Mutating a nanobody against an allene oxide cyclase barrel-like protein

The starting design is a 118-residue nanobody modelled against an allene oxide cyclase barrel-like domain-containing protein from Actinomycetes. It sits across strands, loops and a helical patch of the target, using all three complementarity-determining regions (CDRs) and part of its framework.

Target sequence: MYDNLHEILTSFGADIDFENPKLGQSGWYKADLVVPDEGRVGTVDGGYRLVLHRESDGMPMVHLSETLSFPQGDVHVQAWAEFPNLSNGDWLYCPAVGISGELTGRQGFRQWRPVELGKLAEAKVILFTSPTS

Starting design: QVQLQESGGGLVQPGGSLRLSCAASGSTDDILAMGWYRQVPGKERELVATIFVNDNTNFADSARGRFTISRGNAKNTVYLQMNNLKPEDTAVYYCWSPPWGDLLKLTWGQGTQVTVSS

Structure prediction before any mutation:
């Protein structure tokens, strides 16, 4: 699929108390997926919600949910993450599944990491072909 | 790396208004958000308002409708306009910003006192 995307944020917001993140607080974002020098190939519409503090260390844990839209179909993405990993420059690895069009039923992964605060991430979206049909 | 300096606090009567300012300096290219917390002695800090780099805003319930937050022309300055002030708004107001790379490690200003009394 795509292993060298730039993800360009087009809008975002959040209601997080950054000093004391609280259960149920959330954020949202929209982005364009761009192949460098070729143009936009898709979009991201995503969000996250703080769902628990991990018992071992109190880490605020979020649940991510995203829809990626391509001409070939839509991809659904869900993952659990530590809240700081949304912005610390490390790769976030997320399971992905095709939910429409040619992509229906394909499984794979979405990776991304922020590169420029509030503006740019690097991304990969790999869906495997379905076994024989 | 980022330094934050508040100003504009003072003494005001109930029903009055104040405008707080926060100026950021240093490595300001990394600022995702700026905003305000307040603290009454002996109590936990309370989030008041946030403004993001894209100018989206968020307010605590206690501030919604009475306070506004805005960014100056230079983008490195944020204002909190506080209207219809009440005695329970008396606190030290701190400007804050999360640093790039760890949104749980906030940068704080020194604070500015707001006192609402007759």
């Amino acid at each position: 699929m795509y292993d060298n995307l730039h993800e360009i944020l087009t809008s975002f917001g959040a209601d997080i108390d950054f000093e004391n993140p609280k259960l149920g607080q959330s954020g949202w974002y929209k982005a364009d997926l761009v192949v460098p020098d070729e143009g936009r190939v898709g979009t991201v519409d995503g969000g996250y919600r703080l769902v628990l503090h991990r018992e071992s260390d109190g880490m605020p844990m979020v649940h991510l949910s995203e829809t990626l839209s391509f001409p070939q179909g839509d991809v659904h993405v869900q993952a659990w993450a530590e809240f700081p990993n949304l912005s610390n420059g490390d790769w976030l690895y997320c399971p992905a599944v095709g939910i429409s069009g040619e992509l229906t039923g394909r499984q794979g992964f979405r990776q991304w990491r922020p590169v420029e605060l509030g503006k740019l991430a690097e991304a990969k979206v790999i869906l495997f072909t379905s076994p024989t049909s | 790396q980022v330094q934050l300096q508040e100003s504009g606090g003072g003494l005001v009567q109930p029903g009055g208004s104040l405008r707080l300012s926060c100026a950021a300096s240093g490595s300001t290219d990394d600022i995702l958000a700026m905003g305000w917390y307040r603290q009454v002695p002996g109590k936990e800090r309370e989030l008041v308002a946030t403004i993001f780099v894209n100018d989206n805003t968020n307010f605590a319930d206690s501030a919604r409708g009475r306070f506004t937050i805005s960014r100056g022309n230079a983008k490195n300055t944020v204002y909190l306009q506080m209207n219809n002030l009440k005695p329970e708004d008396t606190a030290v107001y701190y400007c804050w910003s999360p640093p790039w790379g760890d949104l749980l490690k906030l940068t704080w200003g020194q604070g500015t006192q707001v006192t609402v009394s007759s």

Residues are numbered sequentially along each chain, without an antibody numbering scheme. Binder L32, F52 and V53 gather around target F12, while binder F52, W96, L103 and L106 surround target F18. Framework residues meet the target's acidic D17 and E19. All structures here are computed, as is every verdict on whether a mutation strengthens, weakens or preserves binding.

Here is what W100I does to this binder: it sharply lowers predicted affinity. In CDR3, W100 lies against target P114, V115, E116 and L117. Isoleucine is also hydrophobic, but probably too small to cover that stretch. The candidate has no reliable modelled position on the target, so the explanation rests on the old contacts alone.

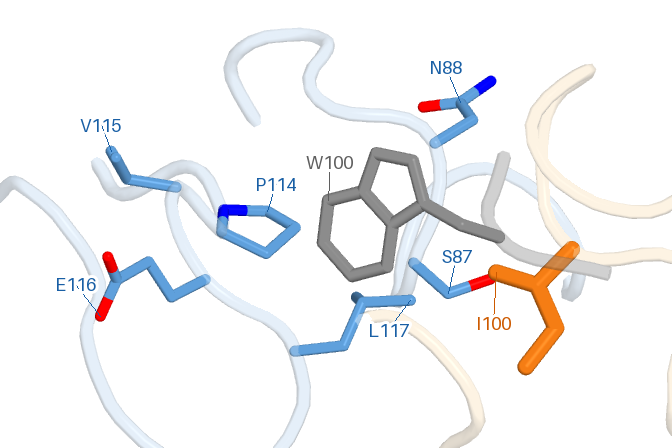
W100I near target S87, N88 and P114 to L117, with the old side chain gray, the new one orange and target residues blue. The close-ups each come from a single predicted structure, whose polar contacts are dashed; the description keeps to bonds found in a majority of the models.

As for F52Y, the binder is predicted to end up binding far worse. F52 in CDR2 nestles among target F12, A14 and F18, and the tyrosine version cannot be placed with confidence. Its added hydroxyl may crowd this nonpolar site or be buried without a partner.

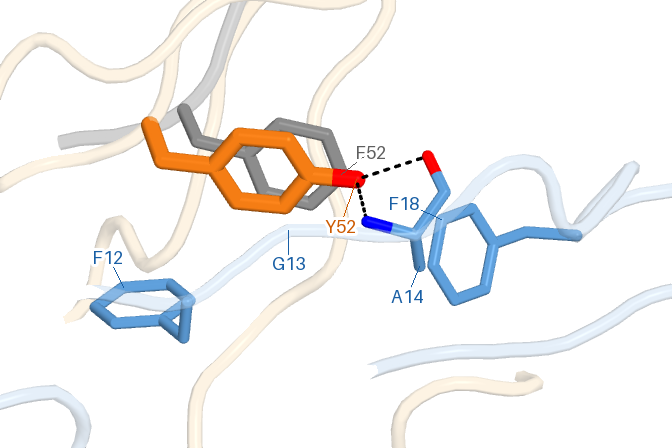
F52Y beside target F12, G13, A14 and F18.

The prediction for L104I flags a large possible loss of affinity. L104 in CDR3 touches target P21, P60, F83 and P84, whereas isoleucine yields no dependable complex. The two side chains are the same size but branch differently, which suggests that shape matters here.

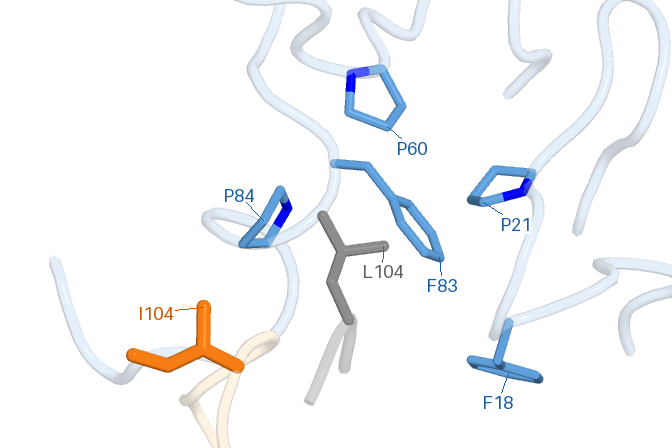
L104I overlaid on the earlier pose, near target P21, P60, F83 and P84.

Carrying D30N, the modelled complex appears more stable than that of the starting design. D30 in CDR1 only grazes target L117, but asparagine forms a hydrogen bond to that residue's backbone, plausibly because its amide can donate a hydrogen where aspartate cannot. Elsewhere, binder R45 gains a salt bridge with target E19, and binder W100 trades contact with target E116 for G89. This candidate becomes the best design so far.

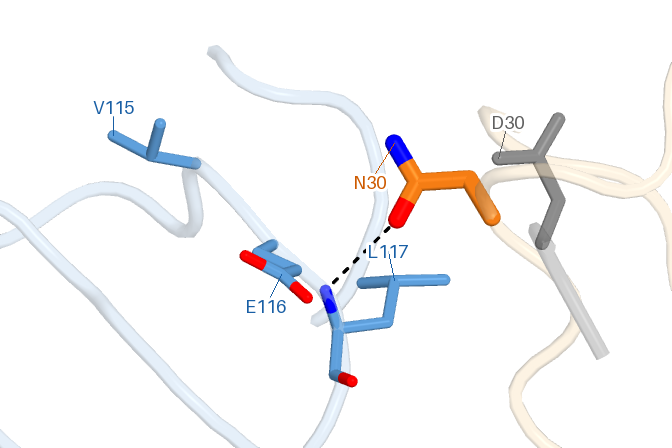
D30N beside target V115, E116 and L117.

With L103R introduced into that design, predicted affinity falls steeply. L103 in CDR3 rests on target F18, F83 and S87, and no clear binding arrangement emerges with arginine. A charged group is probably costly to bury in this largely aromatic patch.

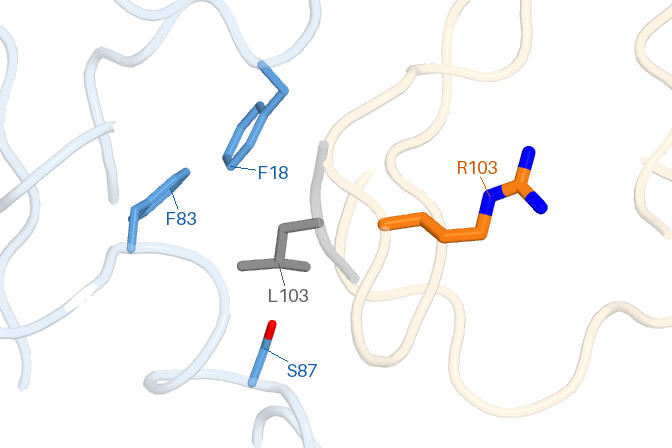
L103R with target F18, F83 and S87.

The effect of L32P is to lower computed affinity greatly. L32 in CDR1 bridges target F12 and L117. Proline has less reach and restricts the backbone, either of which could explain why the candidate's position becomes uncertain.

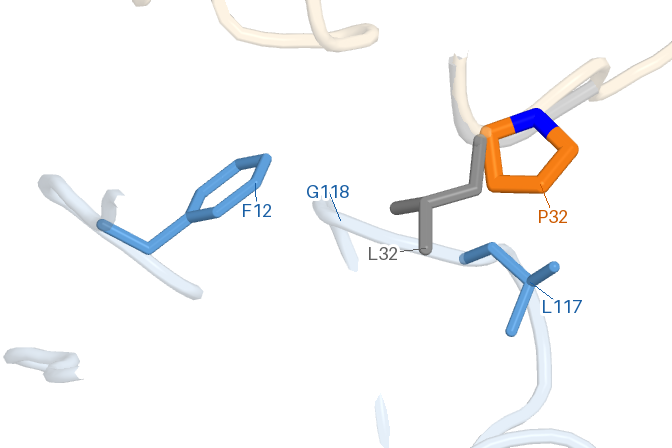
L32P overlaid on the earlier pose, near target F12, L117 and G118.

As for N58I/D102L, the binder is expected to bind much more weakly. Beforehand, N58 in CDR2 lies against target D15, and D102 in CDR3 brushes target P84 and S87. Afterward, there is no trustworthy pose. Hydrophobic groups may suit these partly polar surroundings poorly, but neither mutation can be blamed individually.

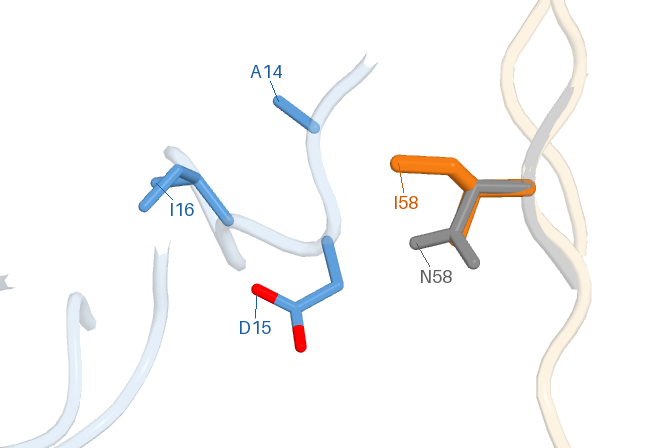
N58I overlaid on the earlier pose, near target A14, D15 and I16.

N30S/L103N is flagged for a large predicted drop in affinity. It replaces both the asparagine bonded to the backbone of target L117 and the leucine against target F18, F83 and S87, and the new contacts cannot be established. Serine may be too short or asparagine too polar, and the pair does not separate these possibilities.

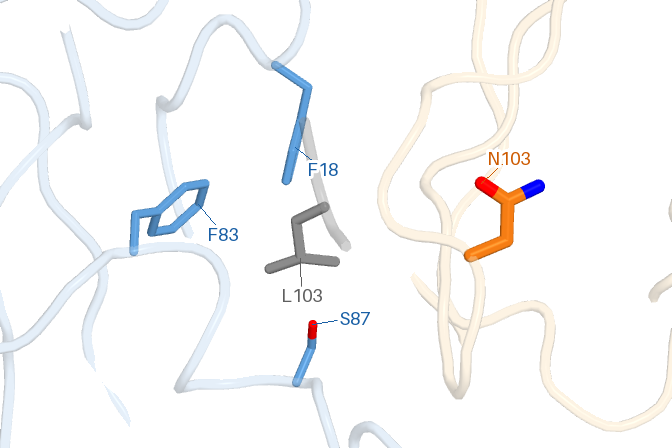
L103N overlaid on the earlier pose, near target F18, F83 and S87.

Carrying L103F, the modelled complex appears about as stable as the best design so far. Phenylalanine keeps the contacts with target F18 and F83 but gives up S87, and binder L104 loses touch with target F83. The site seems to accept another large nonpolar side chain without profiting from it, and leucine stays.

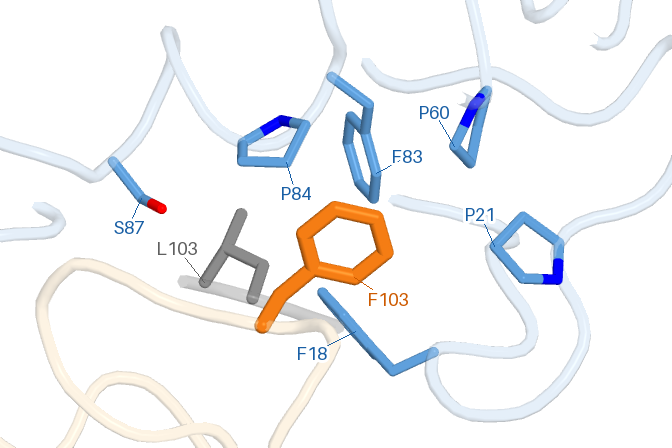
L103F among target F18, P21, P60, F83, P84 and S87.

With L32F introduced, predicted affinity rises. The ring retains leucine's contacts with target F12 and L117 and also reaches G118, so it probably fills the space better. The gain comes even though binder N30 loses its hydrogen bond to target L117 and binder W100 leaves target G89. The best design so far now carries D30N/L32F.

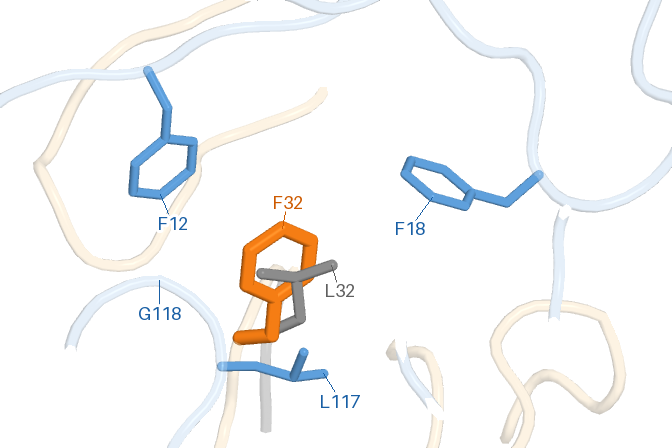
L32F beside target F12, F18, L117 and G118.

What F32G does to this binder is cut its predicted affinity severely. Glycine removes the side chain that meets target F12, L117 and G118, and no convincing pose remains. This supports a need for nonpolar bulk, although a more flexible loop could also contribute.

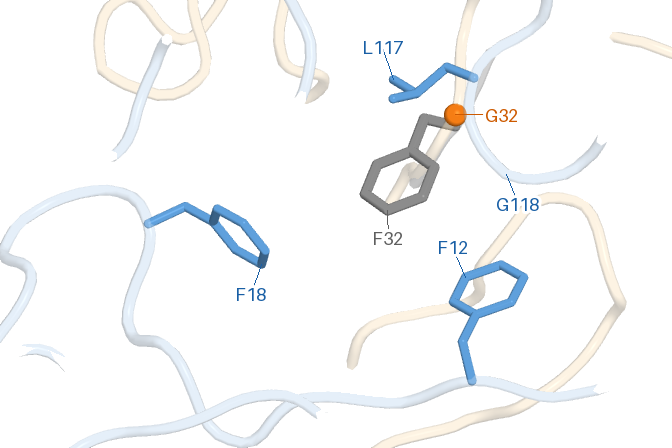
F32G beside target F12, F18, L117 and G118.

As for L104E, the binder ends up with far weaker computed binding. Leucine's partners, target P21, P60, F83 and P84, offer nothing to balance a negative charge. That mismatch may be why the glutamate candidate cannot be reliably positioned.

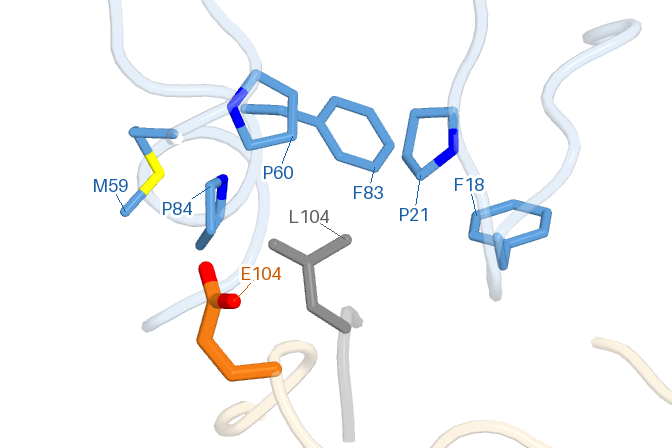
L104E overlaid on the earlier pose, near target P21, P60, F83 and P84.

F52Y, now made alongside D30N/L32F, is flagged for a large predicted loss of affinity. The phenylalanine still contacts target F12, A14 and F18, and tyrosine again leaves the pose unresolved. The same result in two backgrounds points to the hydroxyl itself as the problem.

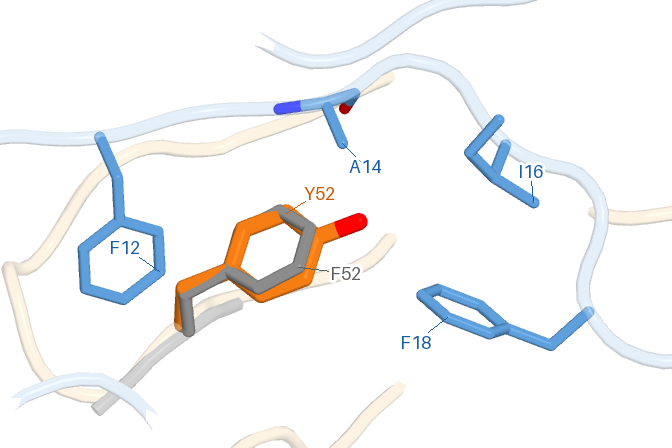
F52Y overlaid on the earlier pose, near target F12, A14, I16 and F18.

Carrying P98N/P99D, the modelled complex appears more stable than the best design so far. Neither CDR3 proline contacts the target consistently, nor does the new D99, and N98 only skims target F18, so direct contacts do not explain the gain. Replacing the prolines may let the loop, and the interface with it, settle differently. Binder F32 shifts from target L117 and G118 to F18, binder F52 reaches target G13, and binder N58 gains a hydrogen bond to target D15, while binder L103 leaves target S87. Both mutations are kept, and their separate contributions are unknown.

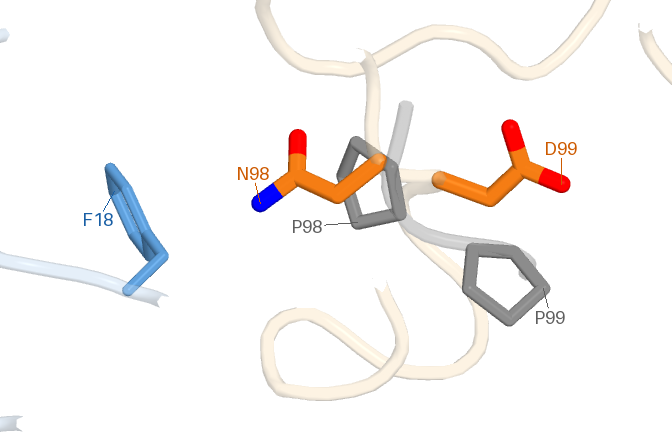
P98N/P99D with target F18.

With W100Y/D102N introduced, predicted affinity falls. By this stage, binder W100 lies against target L9, F12, S87, L117 and G118. Tyrosine preserves a backbone hydrogen bond to S87, but packs against only L117 and G118. Binder position 102 loses its faint contact with target N88, and binder N58 loses its hydrogen bond to target D15. New contacts from binder L103 to target S87 and binder L104 to target F18 apparently do not compensate. The smaller ring is a plausible cause, though it is not tested alone, and neither mutation is kept.

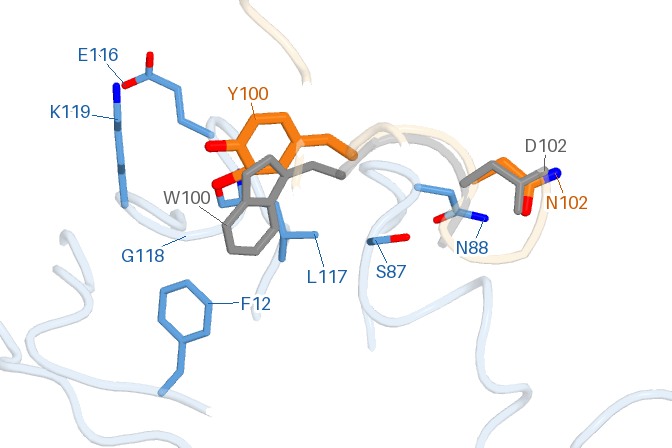
W100Y/D102N near target F12, S87, N88, L117 and G118.

The best design overall carries D30N/L32F/P98N/P99D. It has a confidently modelled interface and is predicted to bind far better than the starting design.

Final design: QVQLQESGGGLVQPGGSLRLSCAASGSTDNIFAMGWYRQVPGKERELVATIFVNDNTNFADSARGRFTISRGNAKNTVYLQMNNLKPEDTAVYYCWSNDWGDLLKLTWGQGTQVTVSS

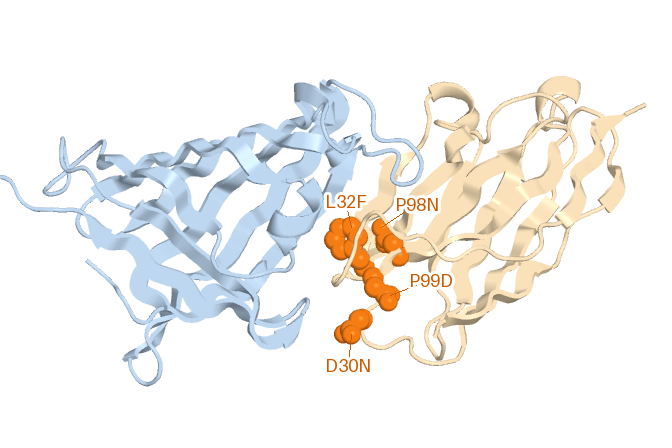
The whole final complex, with the target pale blue, the binder pale orange and the side chains of D30N/L32F/P98N/P99D as orange spheres.

For this target, the predictions favor a closely fitted nonpolar surface over F12, F18 and F83. On the binder, that means phenylalanine at 32 and 52, tryptophan at 100, leucine or phenylalanine at 103, and leucine at 104. Around this core, binder Y37, R45 and N58 make polar contacts with target D17, E19 and D15, respectively, and binder N54 and N56 hydrogen-bond to the backbone of target F12, although none of these is tested alone. The predictions also favor asparagine over aspartate at binder position 30, and N98 with D99 over the two prolines. They argue against a hydroxyl at 52, proline or glycine at 32, a smaller side chain at 100, arginine at 103, and glutamate or even isoleucine at 104.